The starting design is an 81-residue minibinder directed at a peptidoglycan binding-like domain-containing protein from an unclassified Mesorhizobium.

Target sequence: MSAPLTTLPGNANKFKEIVLQVQFAMLAYGYYTGELDGTMNPEMRTGLTKLQSDYNLKVTGTITPETLNALRVVAQ

Starting design: MDPIERRFVRLLKEVARREMALRRSGDNSPATRRRIEALIRLNQWLVKIATTYVLIKEAGGDAEAFAREQLAGFLKELAKQ

The predicted pose of the binder on its target:
């Protein structure tokens, strides 16, 4: 049975889930060595800029759709 | 990182290496395209398994049981590739 729509996570919970997915992928690809805490910490921002530069993406230091695709992360 | 999380990282690195090897092979056949697509789906699945594991562990749930069940299915599909 599928969960009712009212049990879907809010924006904060969805954001934490996305950040965790990105942290895990970045850790596996060598762009992150910090905690899997689901927060946009300074090491994660640094890793994002390096990854974006290496992948020829716009360097923003933030999670972008292009970054998610490069990491194979499904945001939805 | 706990040992289960380290295993997720090792597996994700392996899936990524297999995808890159196929892309670098120069083989553009439909069979190779299908293998690449399957590896991408496995990559996405593993990232989701690892994330869910962390969230269950944080919530005090039985994350180890979740990981055992999911990894059994994951490894079976990876072996086909």
């Amino acid at each position: 049975m599928s969960a009712p729509l009212t049990t879907l996570p809010g924006n904060a919970n969805k954001f934490k889930e996305i950040v965790l997915q990105v942290q895990f992928a970045m850790l596996a690809y060598g762009y992150y060595t910090g905690e899997l805490d689901g927060t946009m910490n300074p090491e994660m921002r640094t890793g994002l800029t390096k990854l974006q530069s290496d992948y020829n993406l716009k360097v923003t230091g933030t999670i972008t759709p292009e970054t998610l695709n490069a990491l194979r992360v499904v945001a939805q | 990182m706990d040992p289960i999380e380290r295993r997720f990282v090792r597996l994700l690195k392996e899936v990524a290496r297999r995808e890159m090897a196929l892309r670098r092979s120069g083989d553009n056949s439909p069979a190779t395209r299908r293998r690449i697509e399957a590896l991408i789906r496995l990559n996405q699945w593993l990232v989701k398994i690892a994330t869910t594991y962390v969230l269950i562990k944080e919530a005090g749930g039985d994350a180890e049981a979740f990981a055992r069940e999911q990894l059994a299915g994951f490894l079976k599909e990876l072996a086909k590739q």

All structures and changes in binding described here come from computation, not from measurement.

The binder lays its first two helices against a largely helical face of the target. In the middle, binder residues F8, V9, L12, V47 and A50 surround the target's F24, while T51, V54 and L55 cover the target's L20. Charged groups flank this nonpolar center. On one side, the binder's K48 and E58 form salt bridges with target E17 and K16, respectively. On the other, the target's R72 pairs with binder E19 and lies close to binder R23, I40, N43 and Q44. Each trial makes a substitution in the reference, the best design so far, which at first is the starting design.

Carrying F8→I, the binder is predicted to bind about as well as the reference. The phenylalanine in helix 1 rests against the target's F24, whereas the smaller isoleucine makes no lasting contact. Binder V54 now reaches F24, which may compensate for the missing ring. F8 is retained.

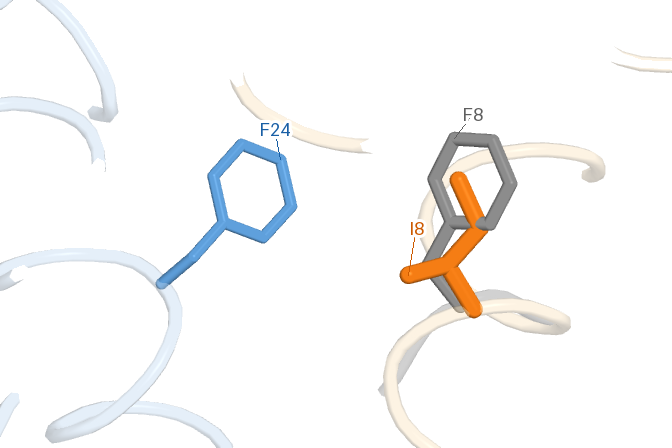
F8→I beside target F24, with the old side chain in gray, the new one in orange and target residues in blue. In every panel, a dashed line is a polar contact in that particular model; only those that persist from model to model count as bonds in the text.

Predicted binding under L55→A is impaired. The leucine in helix 2 lies against the target's E17 and L20, and alanine is too short to hold either. Binder T51 also loses touch with E17, while L12 gains the target's Y29. The likely cost is the loss of nonpolar cover over L20, and the leucine stays.

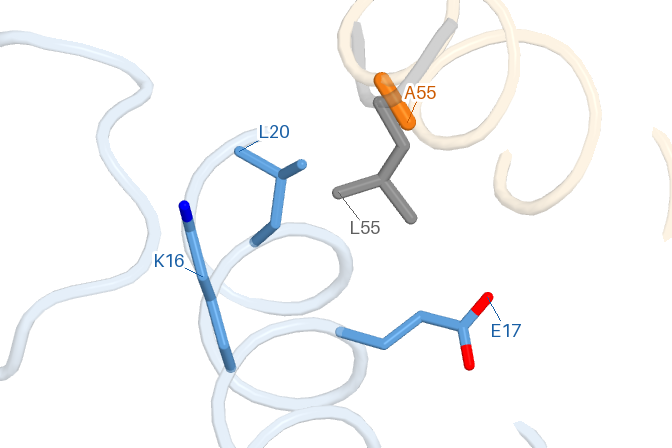
L55→A with target K16, E17 and L20.

With I40→L, the binder is expected to engage the target much as before. Both isomers lean on the target's R72 from helix 2, so the position of the branch seems to matter little. Binder T51 again slips off target E17, this time without evident penalty. The reference stands.

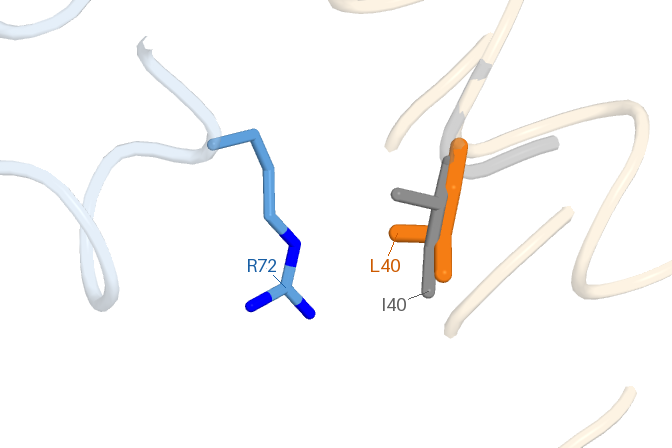
I40→L beside target R72.

In silico, the affinity of the A50→M variant declines relative to the reference. Alanine and methionine both touch the target's F24, and the longer side chain finds no new partner. The contacts alone do not explain the decline, but methionine may be too bulky for this spot in helix 2. It is not adopted.

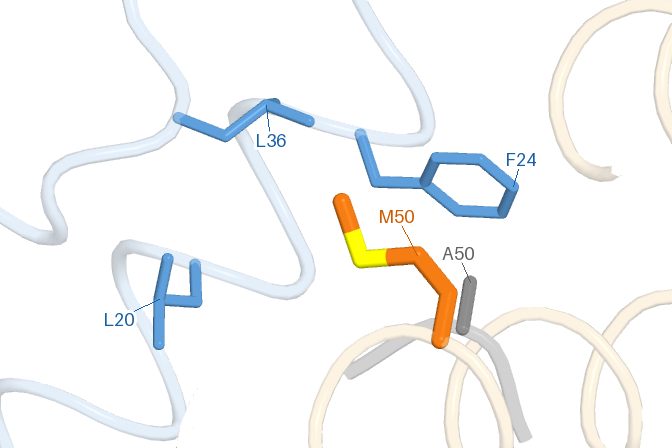
A50→M with target L20, F24 and L36.

Adding A50→N to the binder should make binding little different. Asparagine also touches the target's F24. Elsewhere, binder L12 gains target Y29, and the salt bridge from binder K48 to target E17 is lost. Since a compact polar residue is tolerated where methionine is not, size appears to matter more than polarity here. A50 remains.

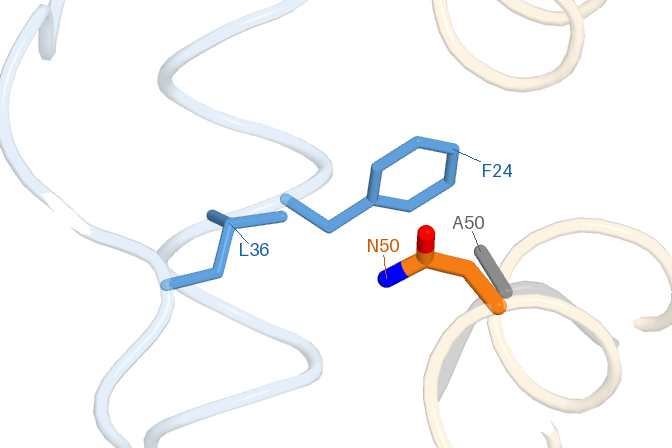
A50→N with target F24 and L36.

When it comes to L55→F, modelled binding stays about where it was. The ring keeps the leucine's contacts with target E17 and L20 and extends to K16, while binder V54 replaces V9 against target F24. Together with the alanine result, this suggests that position 55 needs enough bulk to reach L20 and gains little from more. L55 is kept.

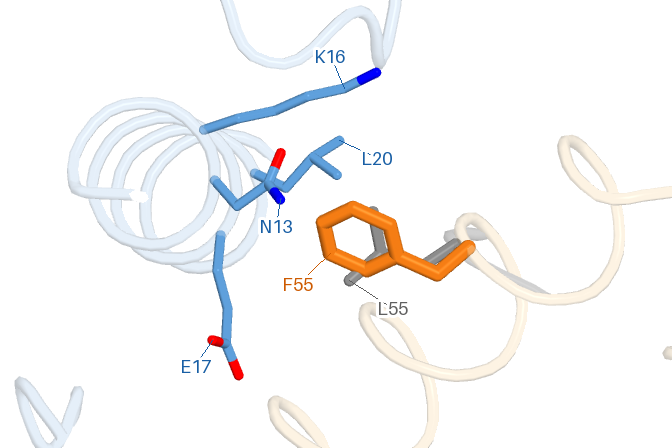
L55→F with target N13, K16, E17 and L20.

Carrying D27→S, the binder is essentially unchanged in predicted binding. This loop position has no steady contact with the target as either residue, so removing its negative charge leaves the interface alone. The reference keeps its aspartate.

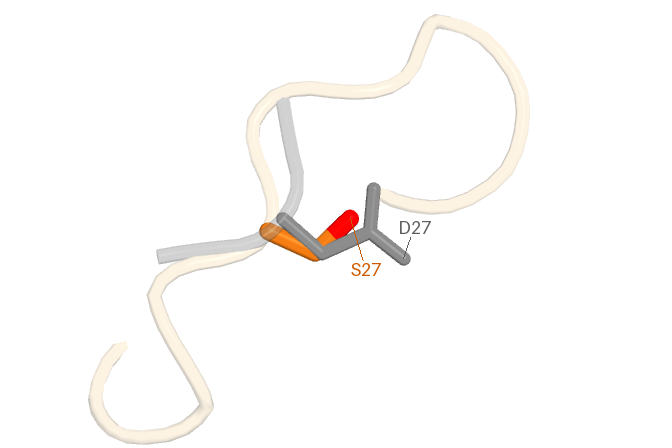
D27→S, with no target residue near enough to be drawn.

Binding to the target under V9→A is predicted to improve. The valine in helix 1 touches target F24, L27 and A28, but alanine keeps only A28. Meanwhile, binder L12 extends its reach to target A25 and Y29, and T51 loses target E17. A smaller side chain may let the helix settle more comfortably, and alanine also suits a helix better than β-branched valine does. This variant becomes the reference.

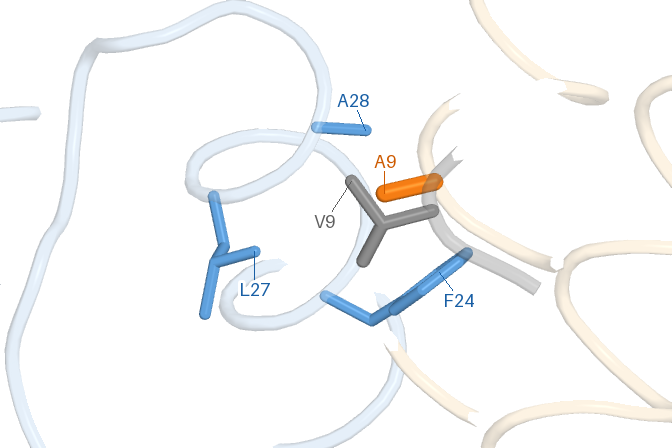
V9→A with target F24, L27 and A28.

With T52→R added, the binder is expected to bind more readily. The threonine in helix 2 has no steady partner, whereas the long, positive arginine forms a salt bridge with the target's E17. The pose also shifts: binder A9 moves from target A28 to L27, K13 meets L27, M1 leaves L27 for L36, and F8 lets go of F24. The new charge pair is a plausible source of the gain, though its effect cannot be separated from this movement. The reference now carries both V9→A and T52→R.

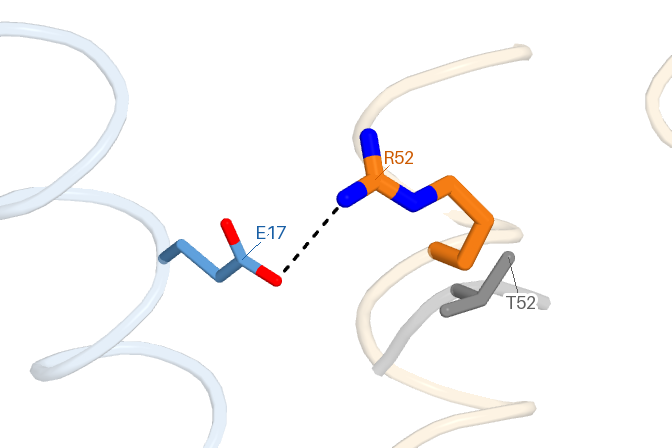
T52→R beside target E17.

In silico, the affinity of the K13→I variant is on par with the reference. Both side chains rest on the target's L27 from helix 1. The hydrocarbon stem of lysine apparently serves this contact as well as a fully nonpolar residue does, and K13 stays.

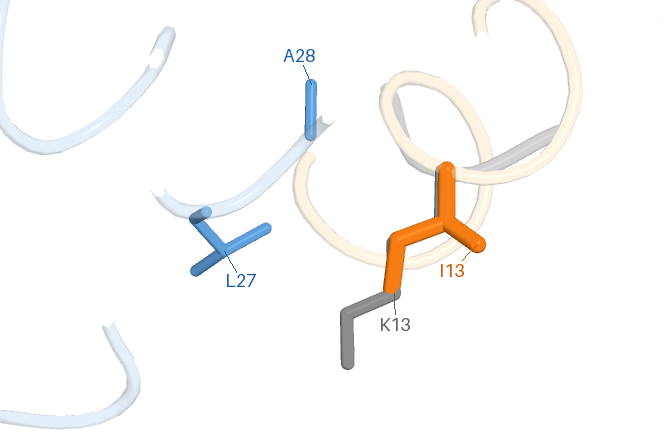
K13→I with target L27 and A28.

Introducing Q44→Y should make binding far weaker. In the reference, this helix 2 glutamine lies against the target's R72 and forms a hydrogen bond with its backbone. Tyrosine touches target R72, V73 and V74 but forfeits that bond. The pose shifts too, returning binder M1, F8 and A9 to earlier partners and pulling K13 off target L27. Broader contact seems a poor exchange for a well-placed hydrogen bond, and the ring may also crowd the site. Q44 is retained.

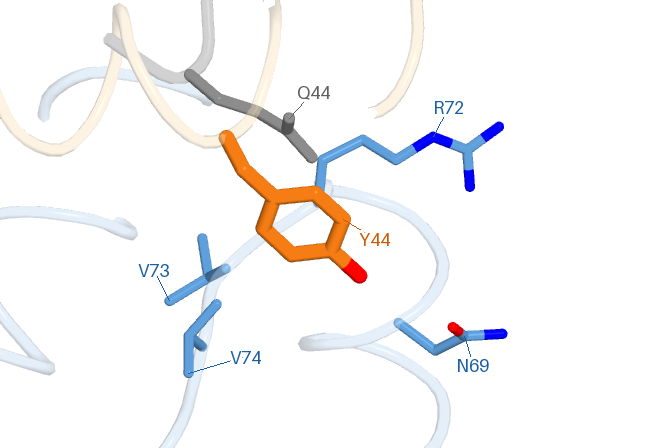
Q44→Y with target N69, R72, V73 and V74.

As for T51→N, computed binding stays roughly where it was. The threonine in helix 2 touches target E17, L20 and Q21, while asparagine gives up L20 and gains a hydrogen bond to E17. The pose shifts, with binder F8 regaining target F24 as A9 and K13 leave target L27. These gains and losses may simply balance, and the reference is unaltered.

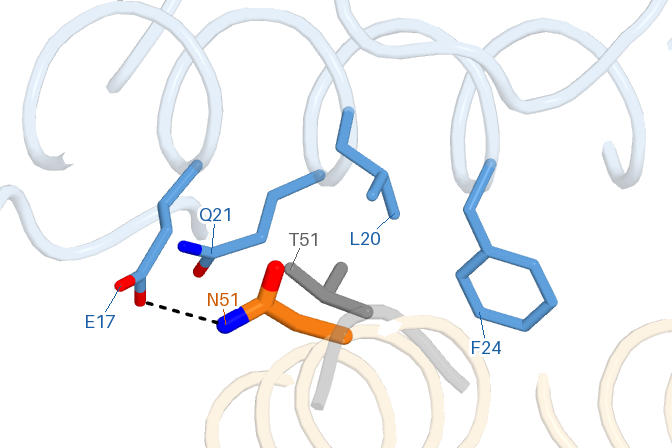
T51→N with target E17, L20, Q21 and F24.

Carrying A72→P, the binder is about level with the reference in predicted binding. The position lies in helix 3 and has no lasting target contact before or after. Proline tends to disrupt helices, so this result should not be read as assurance about the fold. The alanine stays.

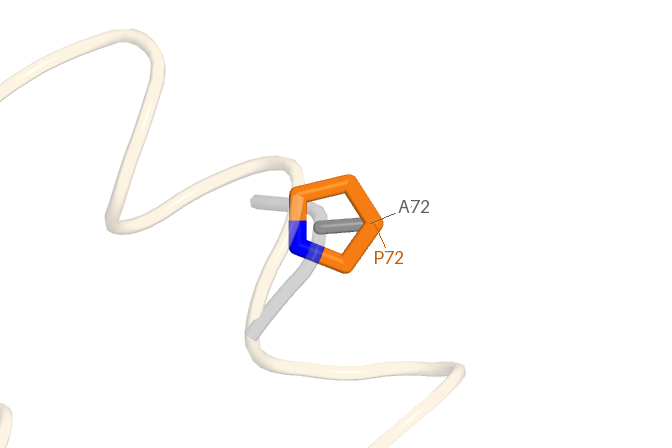
A72→P, with no target residue close enough to be shown.

Modelled binding under K76→R is preserved. This substitution keeps a positive charge on helix 3, where neither side chain engages the target steadily. It is not carried forward.

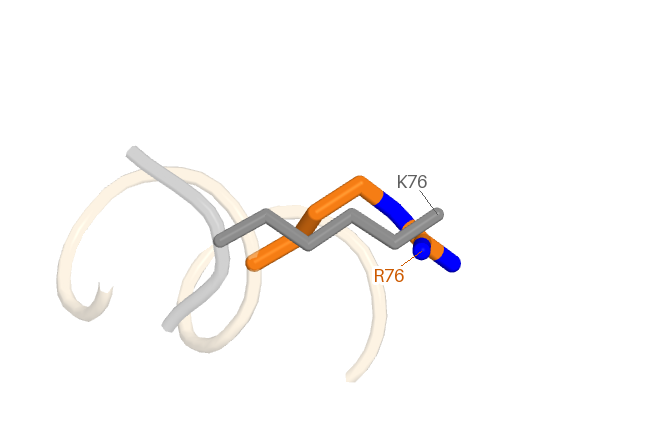
K76→R, with no target residue near enough to appear.

With M1→K, the binder is predicted to bind much as before. Its N-terminal residue exchanges a nonpolar contact with the target's L36 for a salt bridge with the target's E35. A charge pair at a chain end, probably mobile and exposed to water, may be worth no more than the contact it replaces. M1 remains.

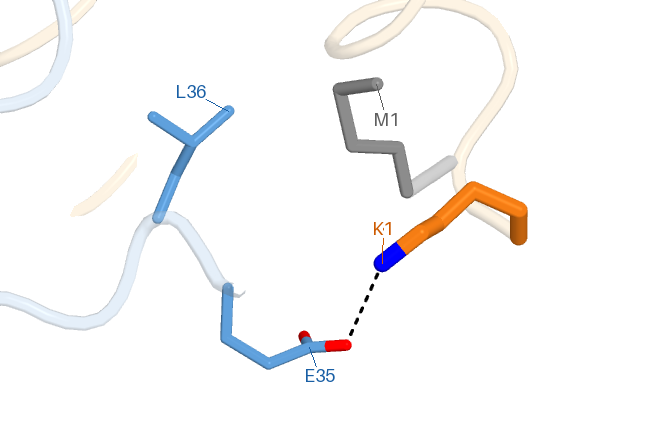
M1→K with target E35 and L36.

The computed affinity of the K48→L variant roughly matches that of the reference. By this stage the helix 2 lysine only grazes target Q21, V74 and Q76, and it is R52 that pairs with target E17. Leucine settles against Q21, but a nonpolar contact with this polar residue seems to add little. The reference stands.

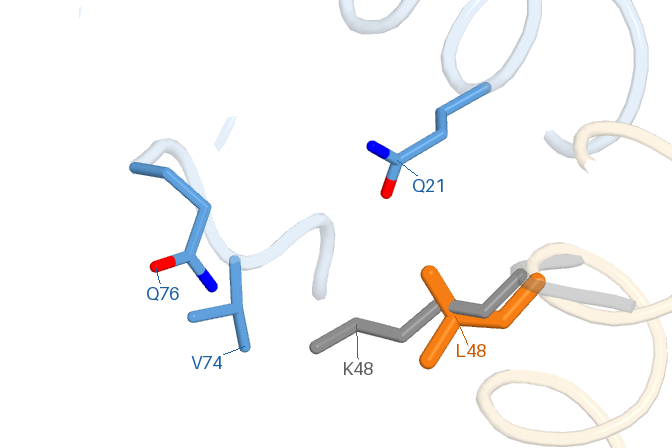
K48→L with target Q21, V74 and Q76.

Adding I40→E should leave binding about the same. Glutamate keeps the contact with the target's R72 and adds a salt bridge to it. That arginine already pairs with binder E19, and a further acid may barely repay the cost of shedding its water. I40 is kept.

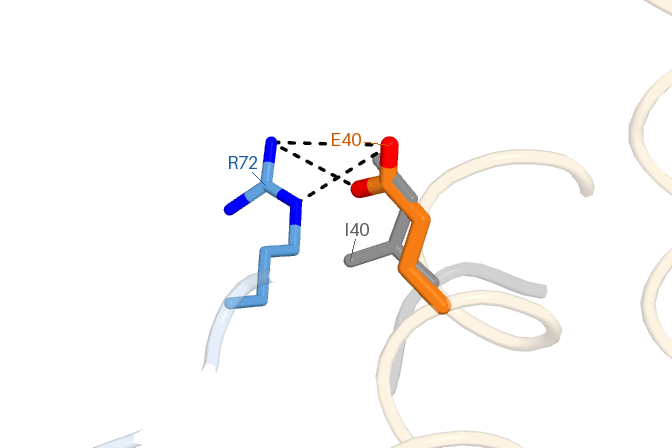
I40→E beside target R72.

When it comes to R23→M, predicted binding gets worse. The arginine in helix 1 sits near the target's R72, an apparent repulsion, and neutral methionine only brushes that residue. The pose shifts, with binder A9 and K13 leaving target L27 and F8 returning to target F24. A similar movement accompanies T51→N without penalty, so the contacts do not explain the loss. R23 stays.

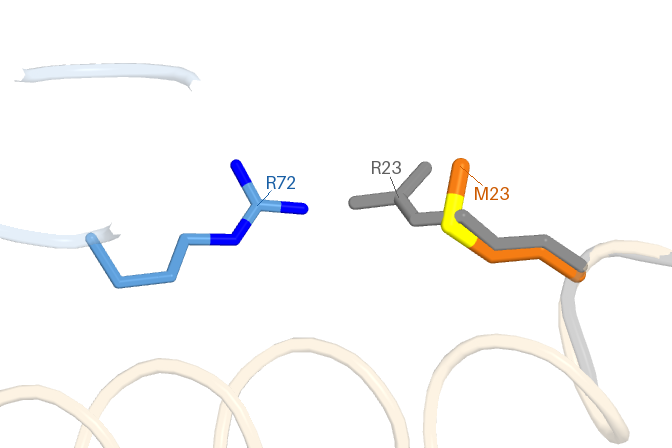
R23→M near target R72, with the old binder superimposed on the new pose.

Carrying K48→R, the binder shows no clear change in predicted binding. Like lysine, arginine makes only glancing contact with target Q21, V74 and Q76, and it finds no acidic partner. The substitution is not adopted.

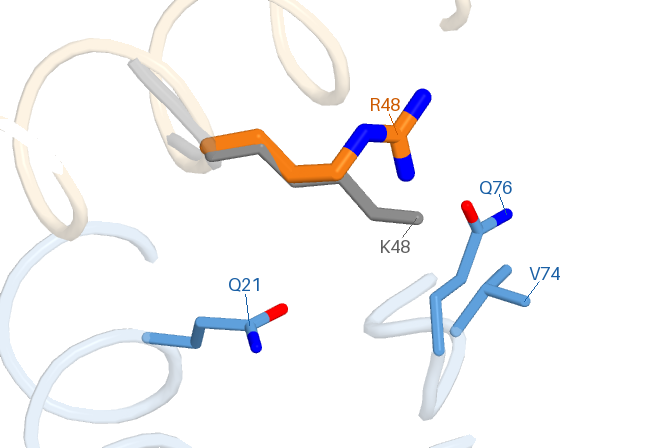
K48→R with target Q21, V74 and Q76.

The best design overall carries V9→A and T52→R. It is predicted to bind far better than the starting design, and its interface is modelled with confidence.

Final design: MDPIERRFARLLKEVARREMALRRSGDNSPATRRRIEALIRLNQWLVKIATRYVLIKEAGGDAEAFAREQLAGFLKELAKQ

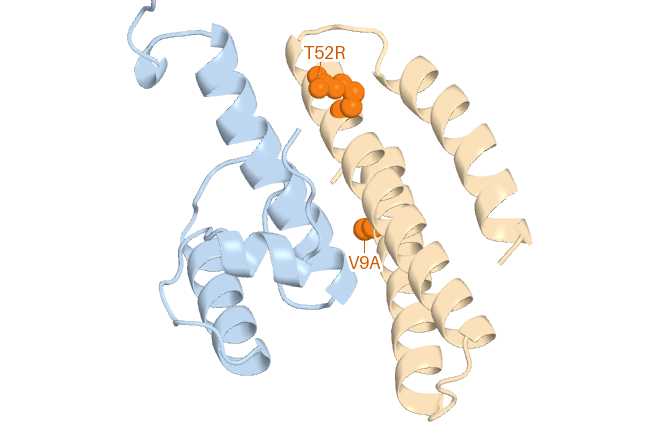
The whole final complex, with the target in pale blue, the binder in pale orange and the side chains that differ from the start as orange spheres.

For this target, the predictions favor a close-fitting, mostly nonpolar center with well-placed polar partners on either side. The target's L20, F24, L27 and A28 form that center. Binder L12, V47 and V54 lie against it in the final model, although none is tested by substitution. Position 55 appears to need a large hydrophobic side chain such as leucine or phenylalanine, whereas position 50 favors a compact residue and position 9 does better with alanine than with valine.

On one flank, the predictions favor arginine at binder position 52 to pair with the target's E17, alongside the untested salt bridge from binder E58 to target K16. On the other, where binder E19 pairs with the target's R72, they favor keeping Q44, with its hydrogen bond to the R72 backbone, and keeping R23 despite its like charge. Binder positions 1, 8, 13, 40, 48 and 51 tolerate the alternatives tried, as do positions away from the interface, and a new salt bridge does not by itself ensure a predicted gain. The substitutions to avoid are alanine at 55, methionine at 50 or 23 and, above all, tyrosine at 44.